Researcher: The target is a thioesterase domain-containing protein from Eubacteriales: MDKAQEEKLEQGRRRLSKDAFARLLGIEITGMRPGYASAVMKVTPDLLNGAGVTHGSAVFALADLVFAAASNSHGITALALNVNINFIKATTVGAVLTAVAHEDNLTRKTGIYRLEVRDENGDLVAVAQGLAYRRNH

The starting binder is a nanobody: QVQLQESGGGLVQPGGSLRLSCAASGFTISSYYMSWVRQAPGEGREWVSTIKAKSDATYYADSVKGRFTIARDNVKNTLYLLMDSLKSDDTAVYYCARIDLGVIPEFYWGQGTQVTVSS

Co-folded model of the target and the binder:
């Protein structure tokens, strides 16, 4: 991991340490570079719906976190404008979910990101697309 | 046909104990995630406990952790919920559930057994 990558990862980890919602969900950033982020979340009892299946909102929150990290990796504030998510596979307590964000396109004003969530077996749990608005100075 | 039949509910005083049973037929209980879910009058369903498929790993809601124990008997093909130190807030219908975690989750429920904790 080069120096620039390490600095971005450390910056992302410091931001996450101040994000109370990410702490509540137990989300940990595992990788970050320009236009990319990855994170992991263990499904705890607190993340289940009443039927005992992982709440879709917890899966979305993990995807949204890597989206925010990747879209803000360029030194320009980026705000979520739209996210579309498809839930592919249900999970339950004890699952280990990994999310990644890949930058598909970047312009002066917008960024488009592909978001994927997978379980510990590599099975696709969710896929999403995020559109970010970039607040240039 | 997948069938689940709960039993062992009843009226009990606060601090008391009960053992719920869930007899399974049509499938091998150890091959599936099995759960207990409860529903109090006028409330939504509340997940209580899960035992992992093909494993002894168990998980509990915070509201019951330390008081309830989920277990299965693979010879009898039966799931249990051992409930100790019962409180009035534990009053509910308790359902045994098999959860299929495929592309679309499917749930198989029993008919439920009433647990009433009253002084």
């Amino acid at each position: 991991m080069d120096k620039a990558q390490e600095e971005k990862l450390e910056q992302g980890r410091r931001r996450l340490s101040k994000d109370a919602f990410a702490r509540l969900l137990g989300i940990e950033i595992t990788g970050m570079r320009p236009g990319y982020a990855s994170a992991v979340m263990k499904v705890t009892p607190d993340l289940l719906n009443g039927a005992g299946v992982t709440h879709g909102s917890a899966v979305f929150a993990l995807a949204d976190l890597v989206f925010a990290a990747a879209s803000n990796s360029h030194g320009i504030t980026a705000l979520a404008l739209n996210v579309n998510i498809n839930f592919i596979k249900a999970t339950t307590v004890g699952a280990v979910l990994t999310a990644v964000a890949h930058e598909d396109n970047l312009t002066r004003k917008t960024g488009i990101y592909r978001l994927e969530v997978r379980d510990e077996n590599g099975d696709l749990v969710a896929v999403a697309q995020g559109l970010a608005y970039r607040r240039n100075h | 046909q997948v069938q689940l039949q709960e039993s062992g509910g009843g009226l009990v005083q606060p601090g008391g104990s009960l053992r719920l049973s869930c007899a399974a037929s049509g499938f091998t209980i150890s091959s599936y995630y099995m759960s207990w879910v409860r529903q109090a009058p006028g409330e939504g369903r509340e997940w209580v406990s899960t035992i992992k498929a093909k494993s002894d790993a168990t998980y509990y809601a915070d509201s019951v952790k330390g008081r309830f124990t989920i277990a299965r008997d693979n010879v009898k093909n039966t799931l249990y919920l051992l409930m100790d130190s019962l409180k009035s807030d534990d009053t509910a219908v308790y359902y045994c559930a098999r959860i299929d975690l495929g592309v679309i989750p499917e749930f198989y429920w029993g008919q439920g057994t009433q647990v009433t904790v009253s002084s």

Where does it sit?

Modeller: Mostly on two loop-rich stretches of the target, Pro45 to Val53 and Phe87 to Ala95. The binder's framework Trp47 lies against the first, CDR1 and CDR2 meet the second, and CDR3 reaches both. Numbering is sequential along each chain, not by an antibody scheme. All structures and binding outcomes here are computed, and none has been measured.

Researcher: Call the best design so far the parent sequence. What happens when it takes Y59R and G102I together?

Modeller: Tyr59 in CDR2 rests against target Val93 and Gly94, while Gly102 in CDR3 grazes target Lys89 and Ala90. The pair is predicted to diminish binding. This candidate has no reliable placement on the target, and neither edit can be blamed alone.

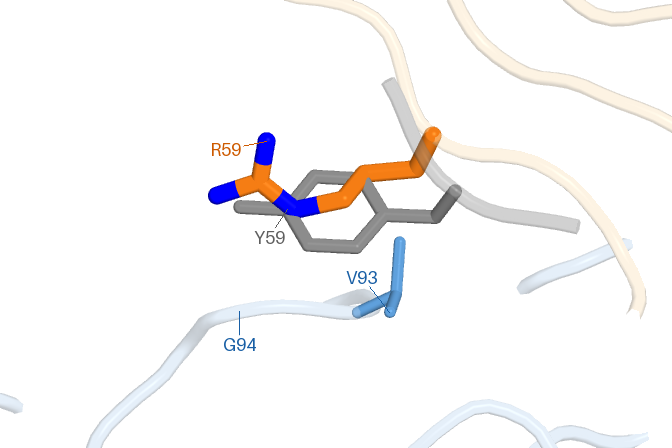
Y59R beside target Val93 and Gly94, with the old side chain gray, the new one orange and target residues blue. Throughout, dashed lines are the polar contacts of just the one model drawn; the text follows the consensus of the predictions, so the two can differ.

Researcher: What about L101V in CDR3?

Modeller: Leu101 lies across target Ala90, Thr91 and Thr92. The edit is predicted to be damaging. Valine's contacts are uncertain, but it is shorter and branches nearer the backbone, so it may not span that stretch.

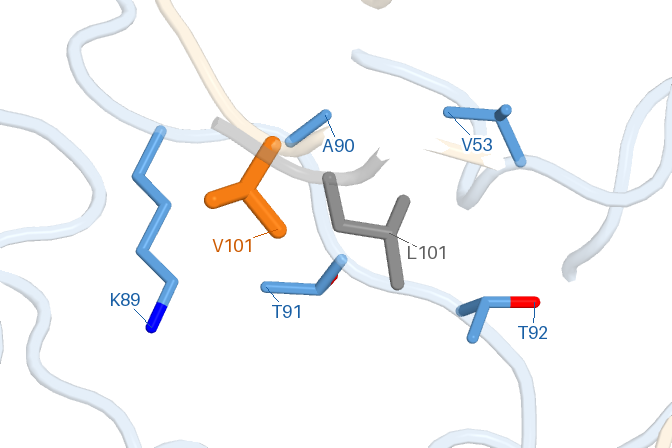
L101V near target Ala90, Thr91 and Thr92.

Researcher: And L101D?

Modeller: Replacing the same leucine over target Ala90 to Thr92 is predicted to diminish binding too. No dependable pose emerges. Aspartate probably pays to shed water where leucine offers nonpolar packing, and the parent sequence stays unchanged.

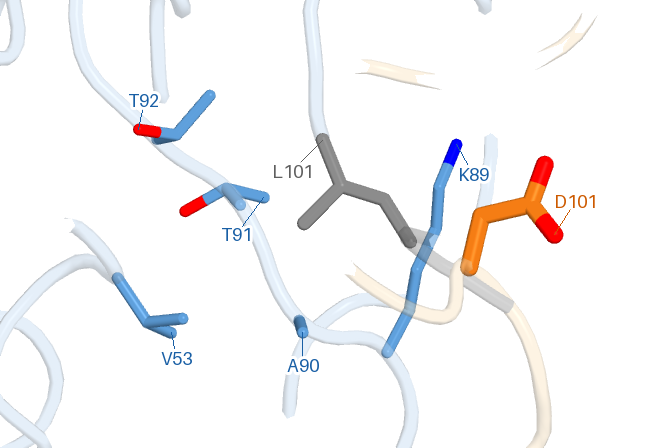
L101D near target Ala90, Thr91 and Thr92.

Researcher: How does Y33H in CDR1 fare?

Modeller: Tyr33 leans on target Thr92. Histidine is predicted to boost binding, and this candidate becomes the parent sequence. His33 keeps that contact, while binder Lys52 now meets Thr92 and hydrogen-bonds to the backbone of target Val93. The smaller ring may leave room for the lysine to settle against the loop.

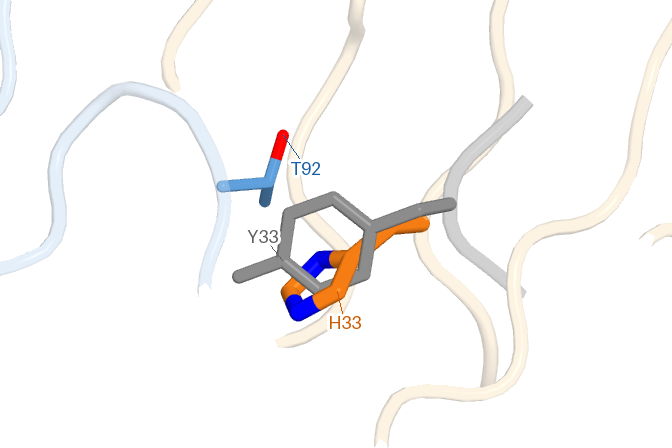
Y33H beside target Thr92.

Researcher: What does V103Y do in CDR3?

Modeller: Val103 only brushes target Ile88 and Lys89. Tyrosine is predicted to be tolerated, with no clear gain, so valine stays. The ring does settle against Ile88, but that contact seems to add little.

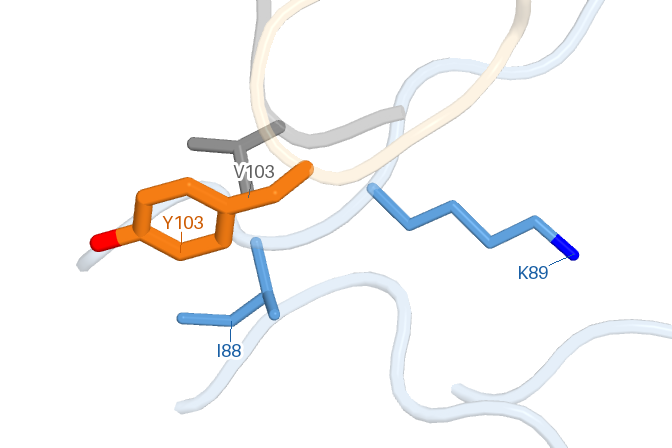
V103Y beside target Ile88 and Lys89.

Researcher: And I99L, in the same loop?

Modeller: Ile99 makes glancing contact with target Ala51 and Gly52. Predicted binding is about the same, and the edit is not kept. Leucine skims target Gly52 and Thr92, while binder Lys52 loses its packing against Thr92. Neither isomer is closely engaged here, which may explain the tolerance.

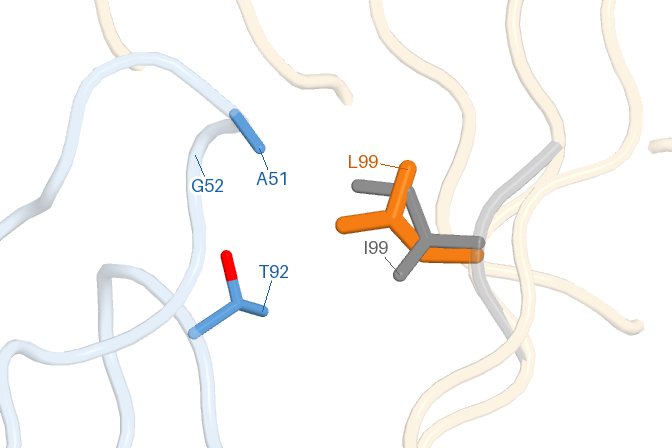
I99L with target Ala51, Gly52 and Thr92.

Researcher: What comes of V103I?

Modeller: Valine again starts at the fringe of target Ile88 and Lys89. The edit is predicted to be neutral and is left behind. Isoleucine reaches target Phe87 as well, but all its contacts are faint, so the extra carbon apparently buries little surface.

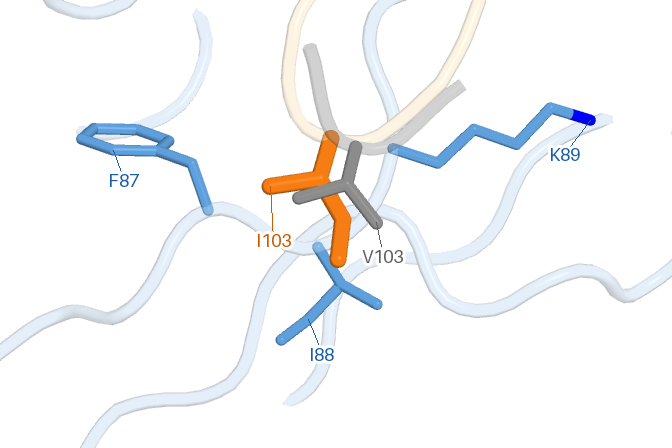
V103I beside target Phe87, Ile88 and Lys89.

Researcher: Back in CDR2, what about Y59M?

Modeller: This removes the ring covering target Val93 and Gly94, and is predicted to be severely damaging. The binder can no longer be placed with confidence. Methionine is hydrophobic but flexible, which suggests that hydrophobicity alone is insufficient here.

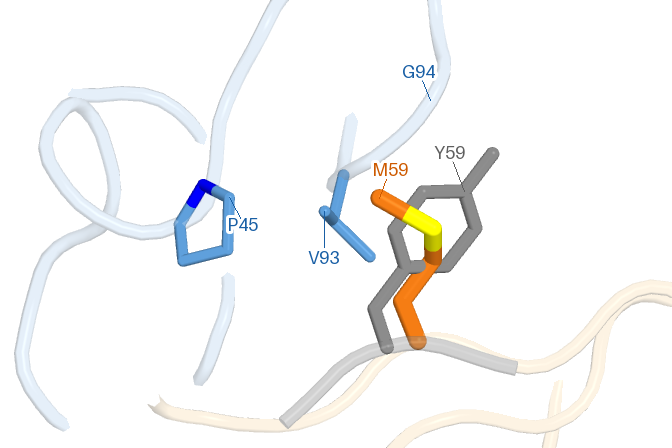
Y59M near target Pro45, Val93 and Gly94.

Researcher: How do H33Q and Y59I do together?

Modeller: His33 contacts target Thr92, and Tyr59 the adjoining Val93 and Gly94. The combination is predicted to diminish binding greatly. There is no trustworthy pose to inspect. Both rings along this target loop are gone, and this candidate cannot separate their contributions.

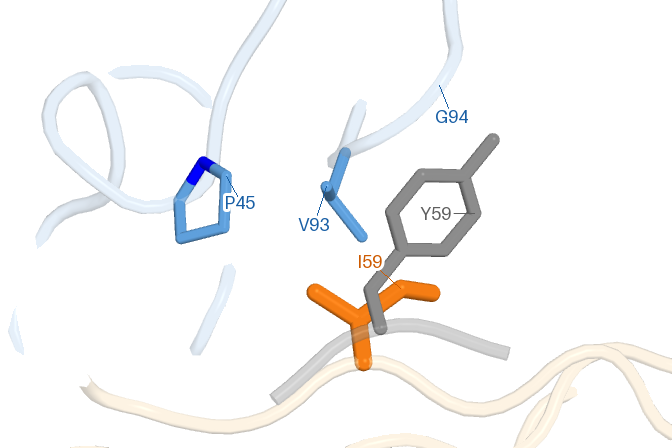
Y59I, from the pair with H33Q, near target Pro45, Val93 and Gly94.

Researcher: And Y59I alone?

Modeller: His33 stays, and only the tyrosine over target Val93 and Gly94 changes. That too is predicted to be highly damaging, again without a settled pose. Y59I therefore suffices for a large loss, leaving the effect of H33Q unknown. A branched side chain may be unable to lie as flat as a ring.

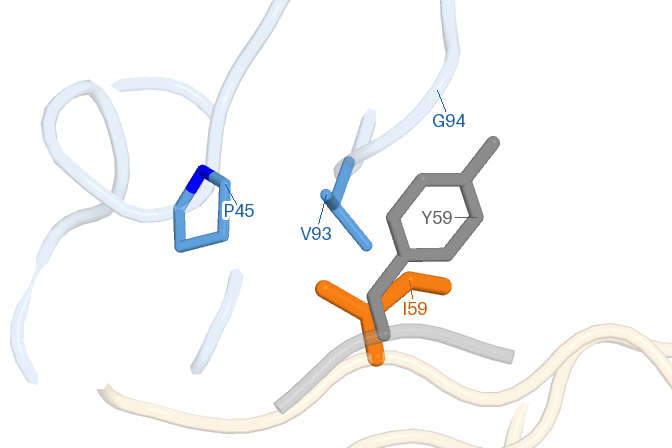
Y59I near target Pro45, Val93 and Gly94.

Researcher: What does Y59K give?

Modeller: Exchanging the tyrosine on target Val93 and Gly94 for lysine is predicted to diminish binding sharply. The new contacts cannot be assigned. Glycine leaves its backbone exposed to a flat partner, and a thin, charged chain is plausibly a poor substitute.

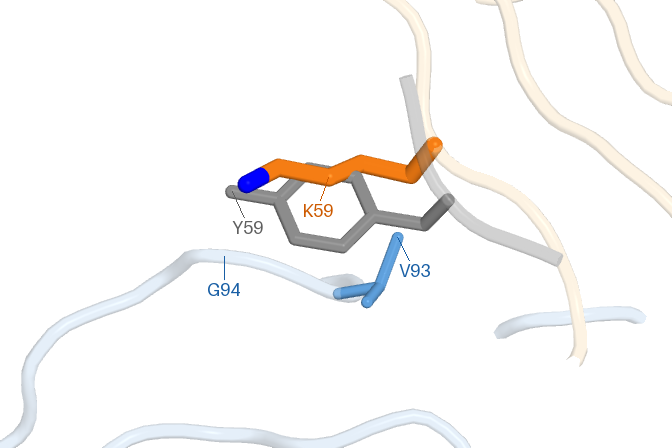
Y59K beside target Val93 and Gly94.

Researcher: What about L101F with F107S, both in CDR3?

Modeller: Leu101 covers target Ala90 to Thr92, and Phe107 sits against target Ala51 and Val53. This candidate is predicted to be damaging. Phe101 keeps the leucine's partners, but Ser107 makes no lasting contact, and binder Gly102 loses a backbone hydrogen bond that it makes to Ala90 in the parent sequence. Uncovering the nonpolar patch under Phe107 is a likely cause, though the bulkier Phe101 could also shift the loop.

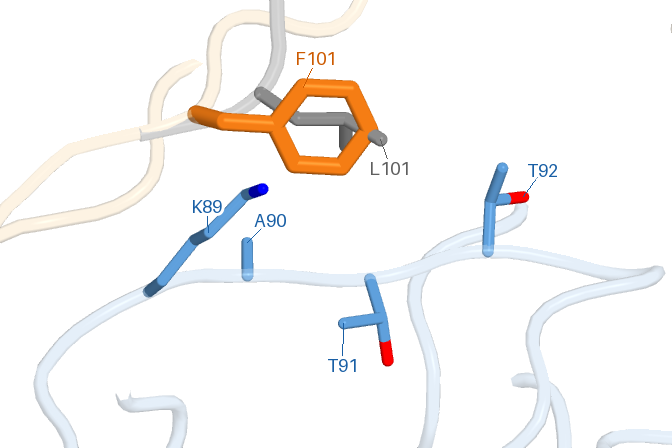
L101F with target Lys89, Ala90, Thr91 and Thr92.

Researcher: And Y59I with G102F?

Modeller: Tyr59 lies on target Val93 and Gly94, and Gly102 has that backbone bond to target Ala90. Together the edits are predicted to be very damaging, and the binder's position is unresolved. Since Y59I alone causes a large loss, this says little about Phe102.

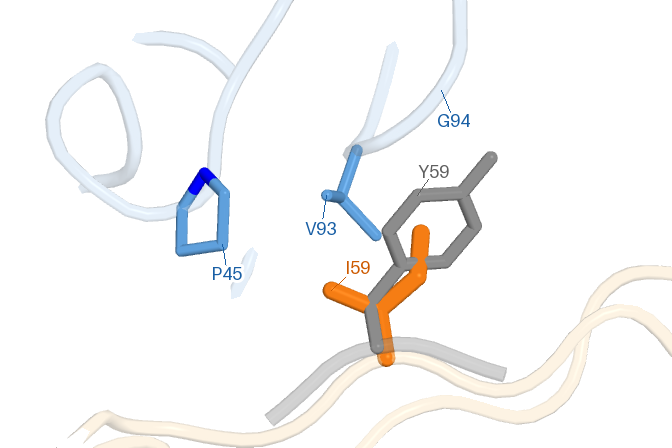
Y59I, from the pair with G102F, near target Pro45, Val93 and Gly94.

Researcher: How does K52R in CDR2 turn out?

Modeller: Lys52 touches target Thr92 and hydrogen-bonds to the backbone of target Val93. Arginine is predicted to be advantageous, and joins His33 in the parent sequence. It keeps the hydrogen bond, lies against target Gly94 instead of Thr92, and forms a salt bridge with target Glu120. Its longer reach and broad guanidinium group probably let it serve the backbone and the carboxylate at once.

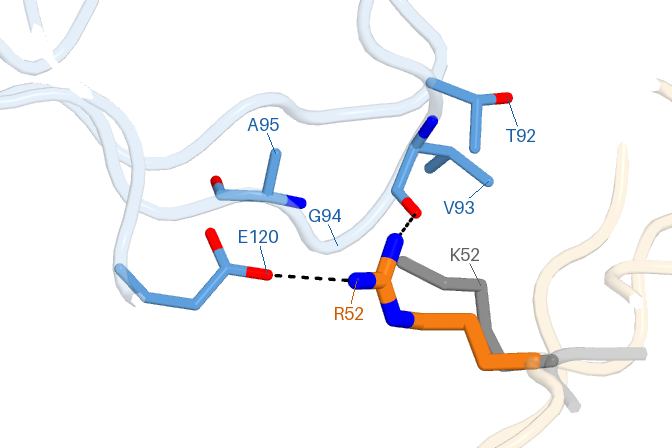
K52R with target Thr92, Val93, Gly94 and Glu120.

Researcher: What about A57G, also in CDR2?

Modeller: Ala57 has no persistent contact with the target. Glycine is predicted to be tolerated without benefit, so alanine remains. Gly57 finds no steady partner either, suggesting that the methyl group matters little to the interface.

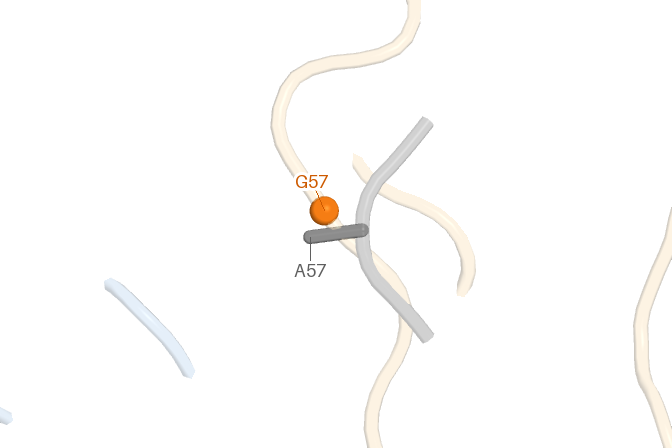
A57G, with no target residue close enough to be drawn.

Researcher: What happens with G102N and I104P in CDR3?

Modeller: Gly102 makes the backbone bond to target Ala90, while Ile104 has no stable target contact. The pair is predicted to boost binding, and both edits enter the parent sequence. Asn102 only grazes Ala90, and Pro104 still lacks a steady partner. The gains are in their neighbours: binder Leu101 now makes the backbone bond to Ala90, and binder Val103 presses against target Lys89. Removing a glycine and adding a proline may restrict the loop to a better-fitting shape, but neither edit can take the credit alone.

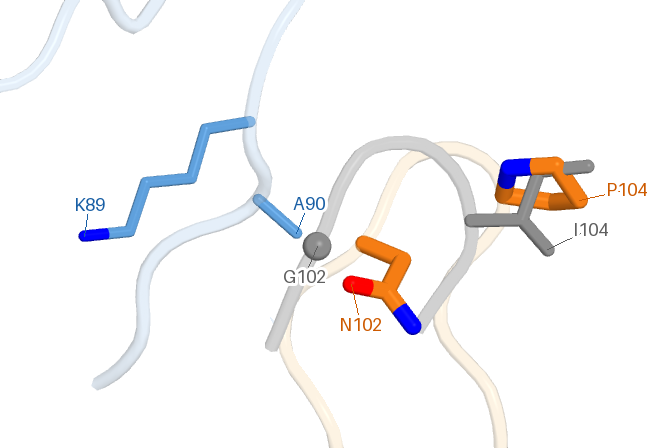
G102N and I104P near target Lys89 and Ala90.

Researcher: What does Y59E do in this parent sequence?

Modeller: Tyr59 still covers target Val93 and Gly94. Glutamate is predicted to diminish binding markedly. It retains the contact with Val93 but loses Gly94. As with the other replacements here, the missing flat surface is a likely reason, perhaps compounded by a charge beside the nonpolar valine.

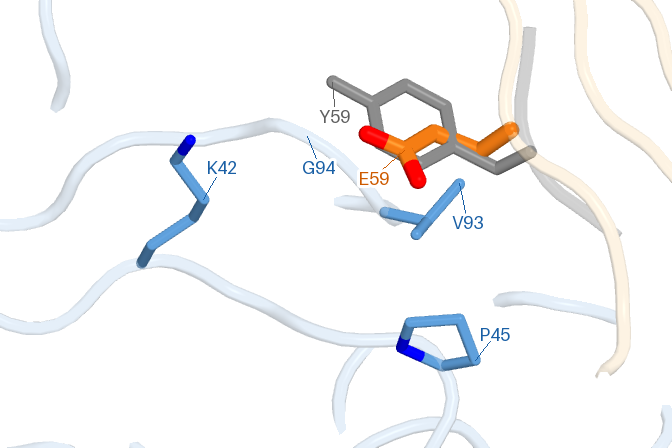
Y59E with target Lys42, Pro45, Val93 and Gly94.

Researcher: And V103I, now that its neighbours have changed?

Modeller: Val103 now rests against target Phe87, Ile88 and Lys89. Isoleucine is predicted to leave binding essentially unchanged, and is not adopted. It keeps those partners and adds target Ala90. As with tyrosine earlier, extra contact from this position seems to bring no advantage.

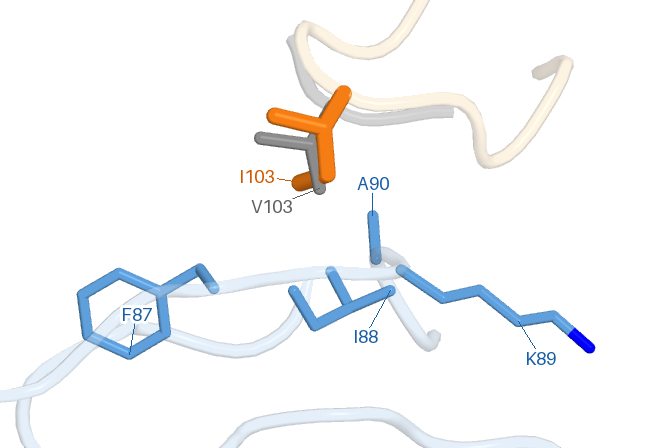
V103I with target Phe87, Ile88, Lys89 and Ala90.

Researcher: Which design is best overall?

Modeller: The one carrying Y33H, K52R, G102N and I104P. It is predicted to bind far better than the start, although its modelled interface is only moderately confident.

Its sequence is: QVQLQESGGGLVQPGGSLRLSCAASGFTISSYHMSWVRQAPGEGREWVSTIRAKSDATYYADSVKGRFTIARDNVKNTLYLLMDSLKSDDTAVYYCARIDLNVPPEFYWGQGTQVTVSS

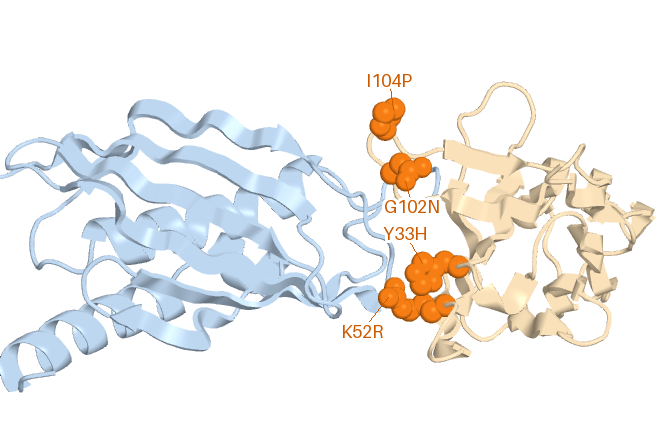
The whole final complex, with the target pale blue, the binder pale orange and side chains that differ from the start as orange spheres.

Researcher: So what does this target want from a binder?

Modeller: The predictions favor close coverage of target Ala90 to Gly94. On the binder, that means tyrosine at 59 over Val93 and Gly94, the compact histidine ring at 33 beside Thr92, and arginine at 52 to reach both the Val93 backbone and target Glu120. In CDR3 they favor leucine at 101, with Asn102 and Pro104 taken as a pair, and a backbone hydrogen bond to target Ala90.

On the other target loop, binder Trp47 covers Pro45, Leu48 and Gly52 and bonds to the Gly50 backbone, while binder Phe107 covers Ala51 and Val53. Large aromatic side chains appear to suit both positions, though Trp47 is never edited and Phe107 never alone.

The predictions argue most strongly against aliphatic or charged replacements for binder Tyr59, and also against shortening Leu101 to valine or aspartate. The edits tried at binder positions 57, 99 and 103 are predicted to be tolerated, but offer no clear gain.